Designing an antibody Fv against Protein yippee-like 1

The chemical problem at this site on Protein yippee-like 1 (from Theria) is that charged, polar and hydrophobic groups sit side by side, mostly on loops and neighbouring helical residues. A binder has to cover the greasy parts without stripping water from polar groups that it cannot pair up. All structures and changes in binding described here are predictions, and none is a measurement.

Target sequence: MVKMTKSKTFQAYLPHCHRTYSCIHCRAHLANHDELISKSFQGSQGRAYLFNSVVNVGCGPAEERVLLTGLHAVADIYCENCKTTLGWKYEHAFESSQKYKEGKFIIELAHMIKDNGW

Starting Fv: VH: EVQLVQSGAEVKKPGSSVKVSCKASGGNFRRSKISWVRQAPGQGLEWMGAIIVMFDVTNYAQKFQGRVTITADESTSTAYMELSSLRSEDTAVYYCARSWESEDHIFYWGQGTLVTVSS VL: NFMLTQPHSVSESPGKTVTISCTRSSGSITDNDVQWYQQRPGSAPTTVIYENDERASGVPDRFSGSIDSSSNSASLTISGLKTEDEADYYCQSNVSDTIIMIFGGGTKLTVL

Here is the predicted structure of the unmutated complex.
């Protein structure tokens, strides 16, 4: 069930509400559904989504990791507002078939909720 | 109504290339993932690759890496699949298939394009 | 990547129930949603089931999909079998962390 109002309406631009994903802890906006690339990803907490771009997200240092799809350089990402861990950003893919992920963001479903525009 | 209409059948010689078009009507083409799936005579469905139109993101099956190119033209709502260095075993019906961006399932299939590779 | 294994063919009489299996070779069948496609002779495939058990628009409710994690498989069940159900059926799932689609080998359903 969608809430009709918020206690603070500082940012209420009604007729153009996009479907958004928000941080489950602090409700900061994280991504527009229009930026979703794929729902077929997995993180440590279950299903994860791959986004073309995100907002209100900070990145940690990039580290090389061997993932299910091969060697990648990835940076953990977190909510800029509340610092909860969200997922990771693909910095580099060493396999050519995986290059489409570079610069893209994974957010685990356990860390986000559907908020506006649903 | 959403439709996918593909270009007509082609007969090609080994070593040549083929480019199949797939024109989409209805719905929002920009929000599409267009997959290309082929079917050799009497055989099953084989995924070749896909493009996510909005982001110009492509991925190809390893078997076709280096031989296949998938593109999309938003101004004409048309996707293309080009397969180079054709061999007789590339004889198949080639389908384009449409899903909404990020959805796992295909909701519309093109009618198919027969490509015959023979000398 | 994994394989999806289907029986080559199944047959059953009109009015009866048939189940077509789709077994995943590695990883869990629950990792990715399973779709089912119907292909009548000479025609392009059409979607019958998506997201494991959702019927596509216009598909009769005698078609159903299910997942069994213990056997690592998906199933398409067609009850009240009709002659127009005679077709090839393909299961499909995605490779996790990719946009790659994997199709099963297909099952020819014959209605006798």
């Amino acid at each position: 069930m969608v809430k009709m109002t918020k206690s603070k309406t500082f940012q209420a631009y009604l007729p153009h509400c996009h479907r958004t994903y928000s941080c489950i802890h602090c409700r900061a906006h994280l991504a527009n559904h229009d930026e979703l690339i794929s729902k077929s990803f997995q993180g440590s907490q279950g299903r994860a989504y791959l986004f073309n771009s995100v907002v209100n997200v900070g990145c940690g240092p990039a580290e090389e990791r061997v993932l299910l799809t091969g060697l990648h350089a990835v940076a953990d990402i977190y909510c800029e507002n509340c610092k909860t861990t969200l997922g990771w950003k693909y910095e580099h893919a060493f396999e050519s078939s995986q290059k489409y992920k570079e610069g893209k963001f994974i957010i685990e479903l356990a860390h986000m909720i559907k908020d506006n525009g649903w | 109504e959403v439709q996918l209409v593909q270009s007509g059948a082609e007969v090609k010689k080994p070593g040549s290339s083929v480019k199949v078009s797939c024109k989409a009507s209805g719905g929002n083409f920009r929000r599409s993932k267009i997959s290309w799936v082929r079917q050799a005579p009497g055989q099953g469905l084989e995924w070749m690759g896909a493009i996510i139109v909005m982001f110009d993101v492509t991925n190809y099956a390893q078997k076709f890496q280096g031989r296949v190119t998938i593109t999309a033209d938003e101004s004409t709502s048309t996707a293309y699949m080009e397969l180079s260095s054709l061999r007789s075993e590339d004889t198949a019906v080639y389908y384009c298939a449409r899903s909404w961006e990020s959805e796992d399932h295909i909701f519309y299939w093109g009618q198919g394009t027969l490509v015959t590779v023979s000398s | 990547n994994f394989m999806l294994t289907q029986p080559h063919s199944v047959s059953e009489s009109p009015g009866k129930t048939v189940t077509i299996s789709c077994t995943r070779s590695s990883g869990s069948i629950t990792d990715n949603d399973v779709q089912w496609y119907q292909q009548r002779p000479g025609s392009a495939p059409t979607t019958v089931i998506y997201e494991n058990d959702e019927r596509a628009s216009g598909v009769p409710d005698r078609f159903s999909g299910s997942i069994d994690s213990s056997s690592n498989s998906a199933s398409l069940t067609i009850s009240g079998l009709k002659t127009e159900d005679e077709a090839d059926y393909y299961c499909q799932s995605n490779v996790s962390d990719t946009i790659i689609m994997i199709f099963g080998g297909g099952t020819k359903l014959t209605v006798l």

H: and L: mark the binder's heavy and light chains, and target residues have no prefix. Numbering runs sequentially along each chain and follows no antibody scheme.

In the starting model, CDR-H2 supplies hydrophobic contacts, with H:I52 and H:F55 against I37 and H:V57 against Y100. CDR-H3 meets L36, K39 and S40, while CDR-L3 runs along S40, F41 and Q42. Each round makes one mutation in the best design so far and is compared with that design.

1. There is reason to expect that L:S96Y makes binding much weaker. The serine in CDR-L3 only grazes S40, Q42 and T69, whereas the tyrosine rests against Q42 and L68. Elsewhere, H:N59 loses its hydrogen bond to the S97 backbone. The ring may be too bulky to fit without disturbing the rest of the interface, and the serine stays.

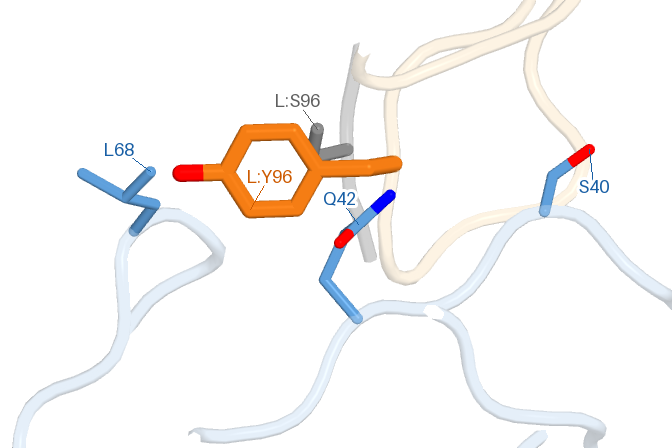
L:S96Y beside S40, Q42 and L68, with the old side chain in gray, the new one in orange and target residues in blue. Here and below, any dashes link polar atoms that lie close in one sampled model; a bond that most other predictions lack is treated as absent in the text.

2. Following L:D97L, the Fv is predicted to bind far more weakly. This CDR-L3 aspartate pairs backbone to backbone with S40, lies against F41, and hydrogen bonds to the Q42 backbone and, through its own backbone, to K101. The leucine variant cannot be placed reliably, so its contacts are unknown. A hydrophobic side chain plausibly suits this polar network poorly.

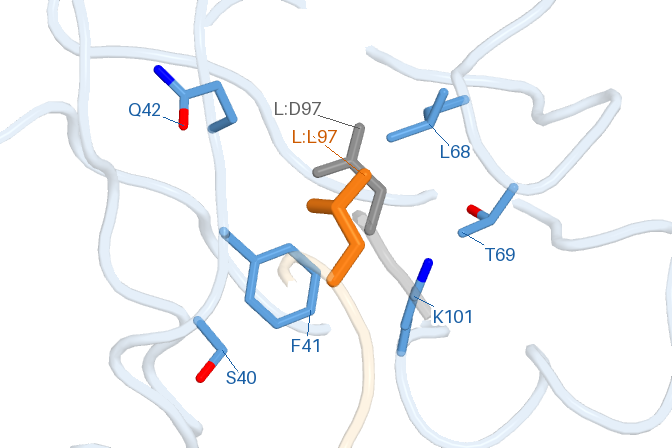
L:D97L with target residues S40, F41, Q42, L68, T69 and K101.

3. Set against the best design so far, L:S96G is judged far worse in computed binding. Glycine brushes S40, L68 and T69, so the contacts are about as light as before and explain little. Since tyrosine also fares badly, one reading is that this position needs a small residue that keeps the loop less flexible than glycine does.

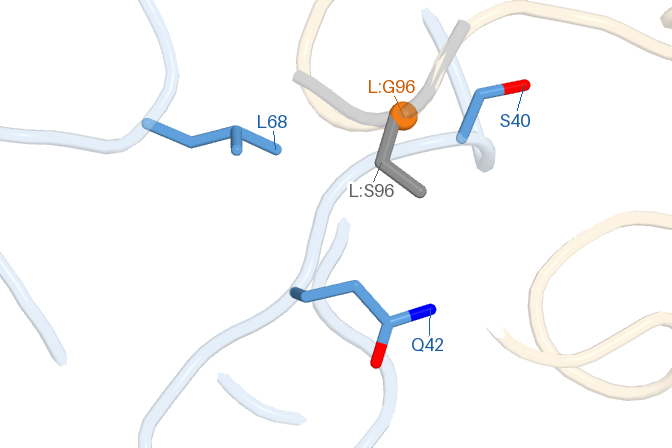
L:S96G near target residues S40, Q42 and L68.

4. When it comes to H:M54E, predicted binding gets better. The CDR-H2 methionine only skims D34, and the glutamate has no lasting target contact, but the Fv shifts its pose. H:I52 and H:F55 now meet Y100, and H:F55 reaches K104 while leaving E35. In CDR-H1, H:R31 gives up its salt bridge with D34 but escapes the like charge of R19. The gain may come from this reseating, and H:M54E is carried forward.

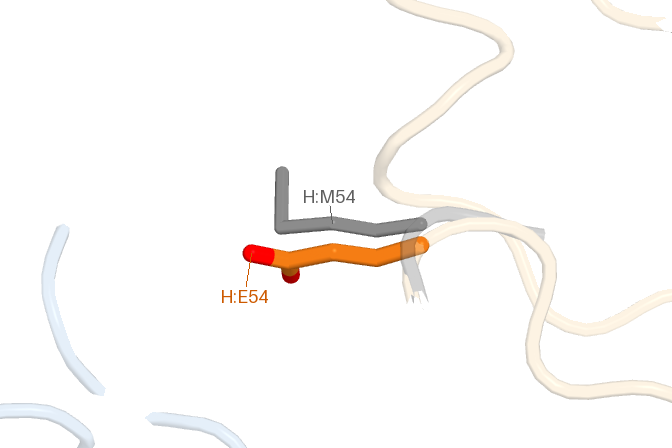
H:M54E, with the old binder laid onto the new pose and no target residue close enough to draw.

5. H:D104G can be expected to weaken binding greatly. The CDR-H3 aspartate hydrogen bonds to S40, while glycine keeps no steady hold on the target. The pose moves, and L:D31 loses its packing against Q42. Removing the side chain probably costs both a polar contact and some of the loop's shape.

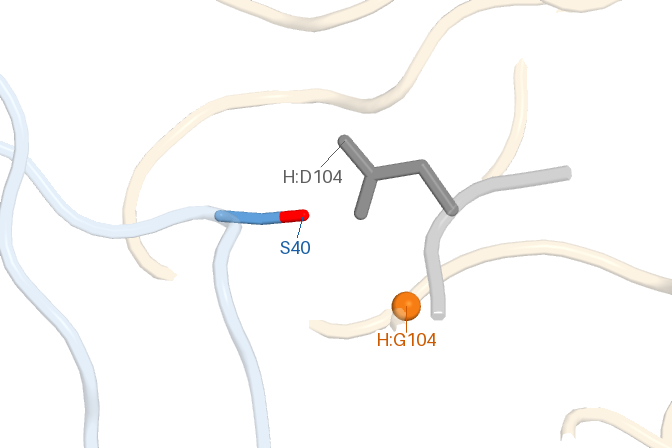
H:D104G next to target residue S40.

6. With H:V57D, the modelled Fv binds much more weakly. Both side chains lie against Y100 from CDR-H2, so the contact survives while its chemistry changes. The likely cost is that a carboxylate sheds water to sit by an aromatic ring, with no positive partner to compensate.

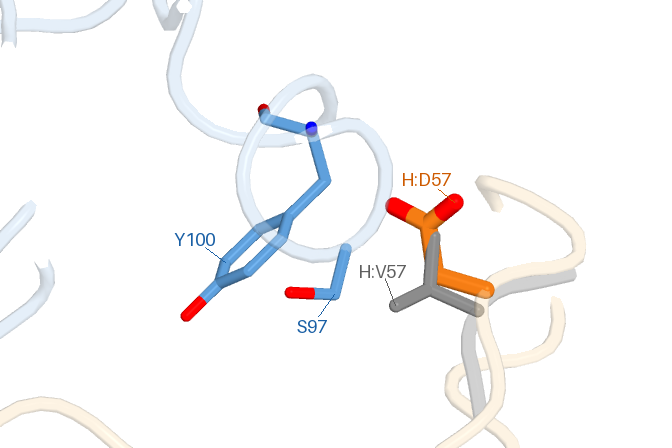
H:V57D with target residues S97 and Y100.

7. The H:V57Y variant is judged about equal to the best design so far in predicted binding. Tyrosine keeps the contact with Y100 and adds one with S97. The position apparently accepts a large neutral side chain much more readily than an acidic one, but the added surface brings no clear benefit, so the mutation is not kept.

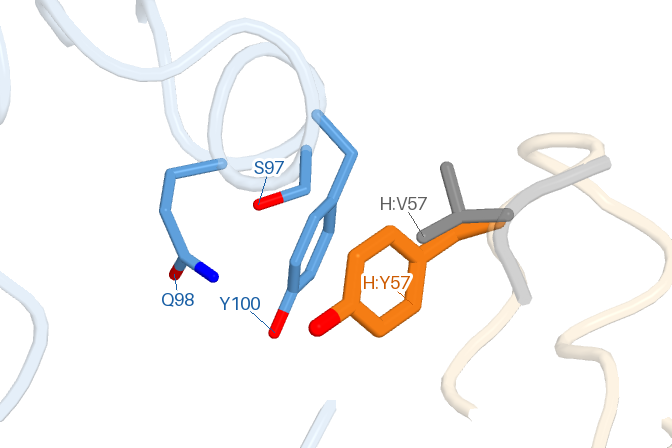
H:V57Y alongside target residues S97, Q98 and Y100.

8. As for H:D104E, computed binding stays about where it was. Glutamate preserves the hydrogen bond to S40, packs against that residue and reaches R47 for a salt bridge. H:S102 also gains a backbone hydrogen bond with K39, and H:E103 settles against the same lysine. The cost of ordering a longer side chain may offset these additions, and the aspartate remains.

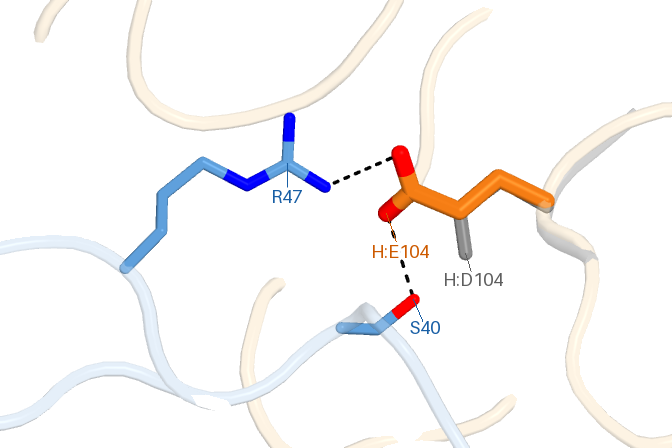
H:D104E with target residues S40 and R47.

9. There is reason to expect stronger binding from H:F107E. Neither the phenylalanine nor the glutamate at this CDR-H3 position makes a persistent target contact, so direct contacts do not explain the result. The extra negative charge might complement K39 and R47 from a distance, or it might change how the loop sits. H:F107E joins H:M54E in the best design so far.

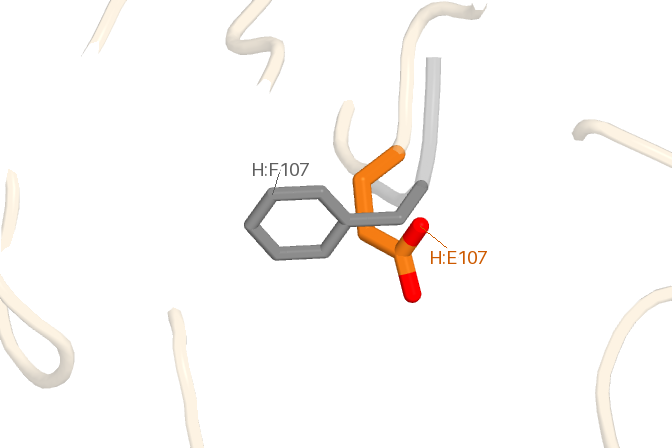
H:F107E, with no target residue near enough to be shown.

10. Following H:E101Q, the Fv is expected to bind far more weakly. In the current design this CDR-H3 glutamate lies against I37, and glutamine does the same, but the hydrogen bond from the L:D97 backbone to target K101 disappears. Because the two side chains are so close in shape, the result suggests that the charge matters.

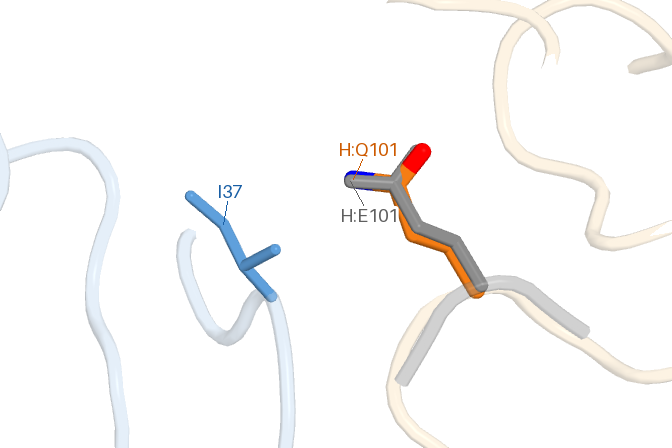
H:E101Q beside target residue I37.

11. Compared with the best design so far, H:I52L comes out roughly equivalent in modelled binding. Either isomer sits against Y100 from CDR-H2. This contact seems to accept an aliphatic group of this size wherever it branches, and isoleucine is retained.

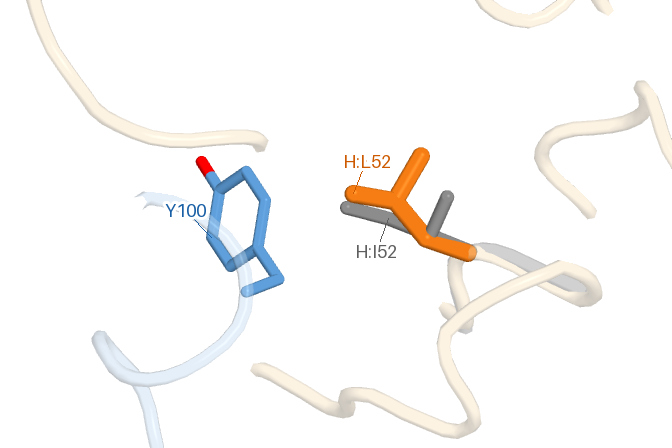
H:I52L beside target residue Y100.

12. Now, with H:E101Y, predicted binding gets much worse. Tyrosine still meets I37, as glutamate does, but H:R31 loses a hydrogen bond to the L36 backbone. Both a similarly sized amide and a large ring preserve the local contact and fare badly, which strengthens the inference that the carboxylate is useful here.

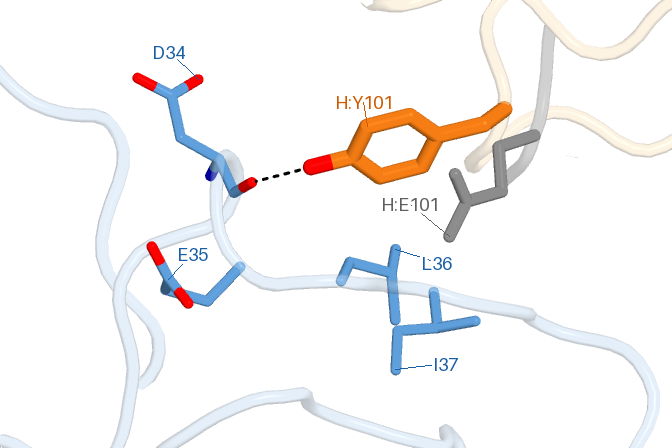
H:E101Y with target residues D34, E35, L36 and I37.

13. L:D31S is expected to make binding neither appreciably stronger nor weaker. The CDR-L1 aspartate rests on Q42 and hydrogen bonds to it through the binder's backbone, whereas serine makes only glancing contact with Q42 and R47. Those interactions appear to add little net benefit. With nothing gained, the aspartate stays.

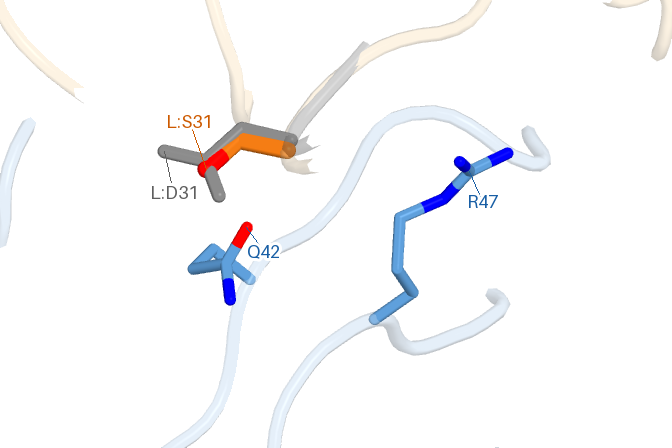
L:D31S near target residues Q42 and R47.

14. After H:D104L, the Fv is computed to bind more weakly. In the current design the aspartate only just reaches S40, while leucine packs against K39 and S40, and the L:T98 backbone gains a hydrogen bond to S40. With glutamate tolerated and glycine strongly disfavored, an acidic side chain seems to suit this polar, basic stretch better than extra hydrophobic contact does.

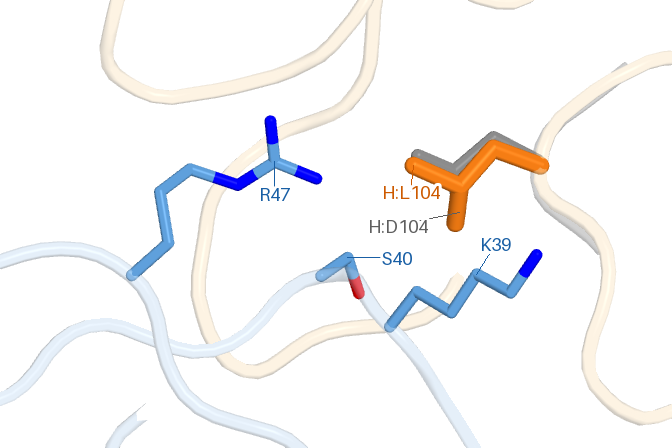
H:D104L among target residues K39, S40 and R47.

15. Predicted binding of the L:D97N variant is judged worse than that of the best design so far. Asparagine keeps the hydrogen bonds with S40, Q42 and K101 and the packing on F41, but loses the contact that aspartate now makes with L68. Taken with the larger drop for leucine, this suggests that shape and polarity do part of the job and that the charge adds to it.

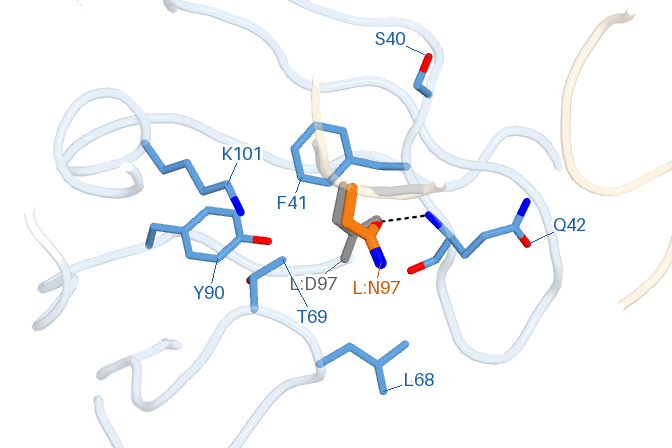
L:D97N with target residues S40, F41, Q42, L68, T69, Y90 and K101.

16. In the case of H:F55Y, modelled binding gets worse. Both rings lie against I37, Y100 and K104, so the contacts offer no direct explanation. The added hydroxyl may be partly buried without a good hydrogen-bond partner, and phenylalanine is kept.

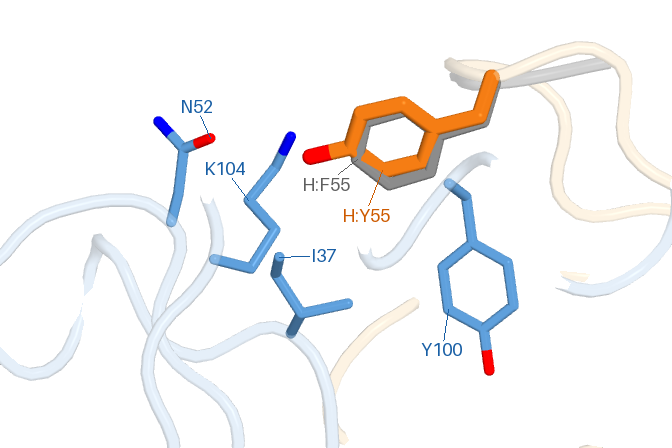
H:F55Y among target residues I37, N52, Y100 and K104.

17. There is reason to expect that H:V57A strengthens binding. Valine at this stage touches both S97 and Y100, and alanine keeps only Y100. A methyl group may let CDR-H2 settle more comfortably against the helix. That would fit with tyrosine's extra contact bringing no net gain and aspartate's charge being costly. H:V57A is kept.

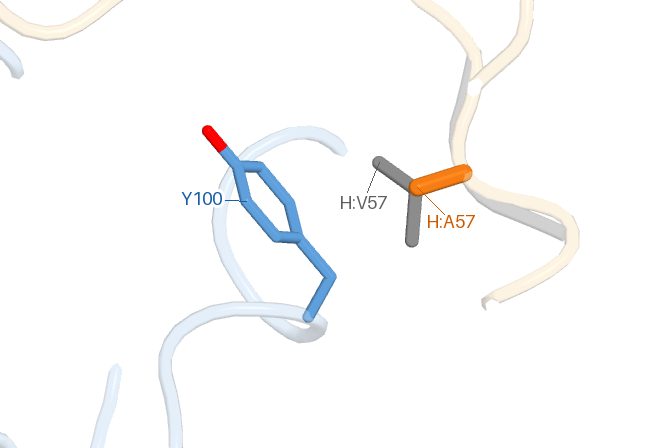
H:V57A beside target residue Y100, with the old binder laid onto the new pose.

The best design overall combines H:M54E, H:F107E and H:V57A. It is predicted to bind far better than the starting Fv, and its interface is modelled with confidence.

Final Fv: VH: EVQLVQSGAEVKKPGSSVKVSCKASGGNFRRSKISWVRQAPGQGLEWMGAIIVEFDATNYAQKFQGRVTITADESTSTAYMELSSLRSEDTAVYYCARSWESEDHIEYWGQGTLVTVSS VL: NFMLTQPHSVSESPGKTVTISCTRSSGSITDNDVQWYQQRPGSAPTTVIYENDERASGVPDRFSGSIDSSSNSASLTISGLKTEDEADYYCQSNVSDTIIMIFGGGTKLTVL

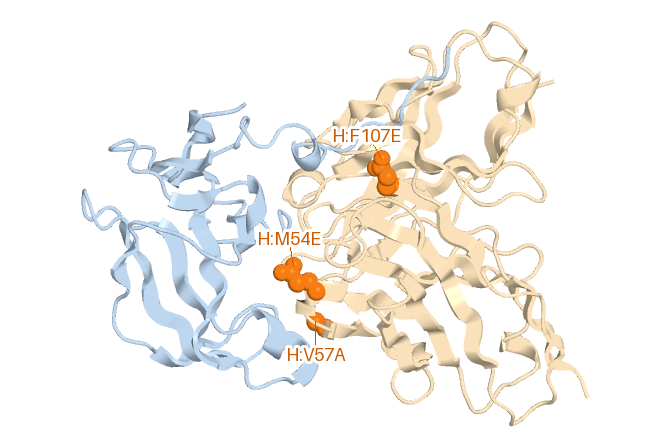
The whole final complex, with the target in pale blue, the binder in pale orange and side chains that differ from the start as orange spheres.

For this target, the predictions favor a nonpolar CDR-H2 face over I37, Y100 and K104. That means phenylalanine at H:55, isoleucine or leucine at H:52, and alanine as the best of the residues tried at H:57. Along the target's loop, they favor aspartate at L:97 for the network around S40, F41 and Q42, with serine beside it at L:96.

They also favor acidic side chains in and around the interface: glutamate at H:101, either acid at H:104, and glutamates at H:54 and H:107, which seem to act indirectly. In the final model, H:E103 and L:E51 pair with K39 and L:D33 pairs with R47, although no round tests those binder positions.

The changes to avoid, on these predictions, are a carboxylate at H:57, a hydroxyl on the H:55 ring, tyrosine or glycine at L:96, and loss of the acid at L:97, H:101 or H:104. Added contact alone is a poor guide here, since several variants touch more of the target with no predicted gain in binding.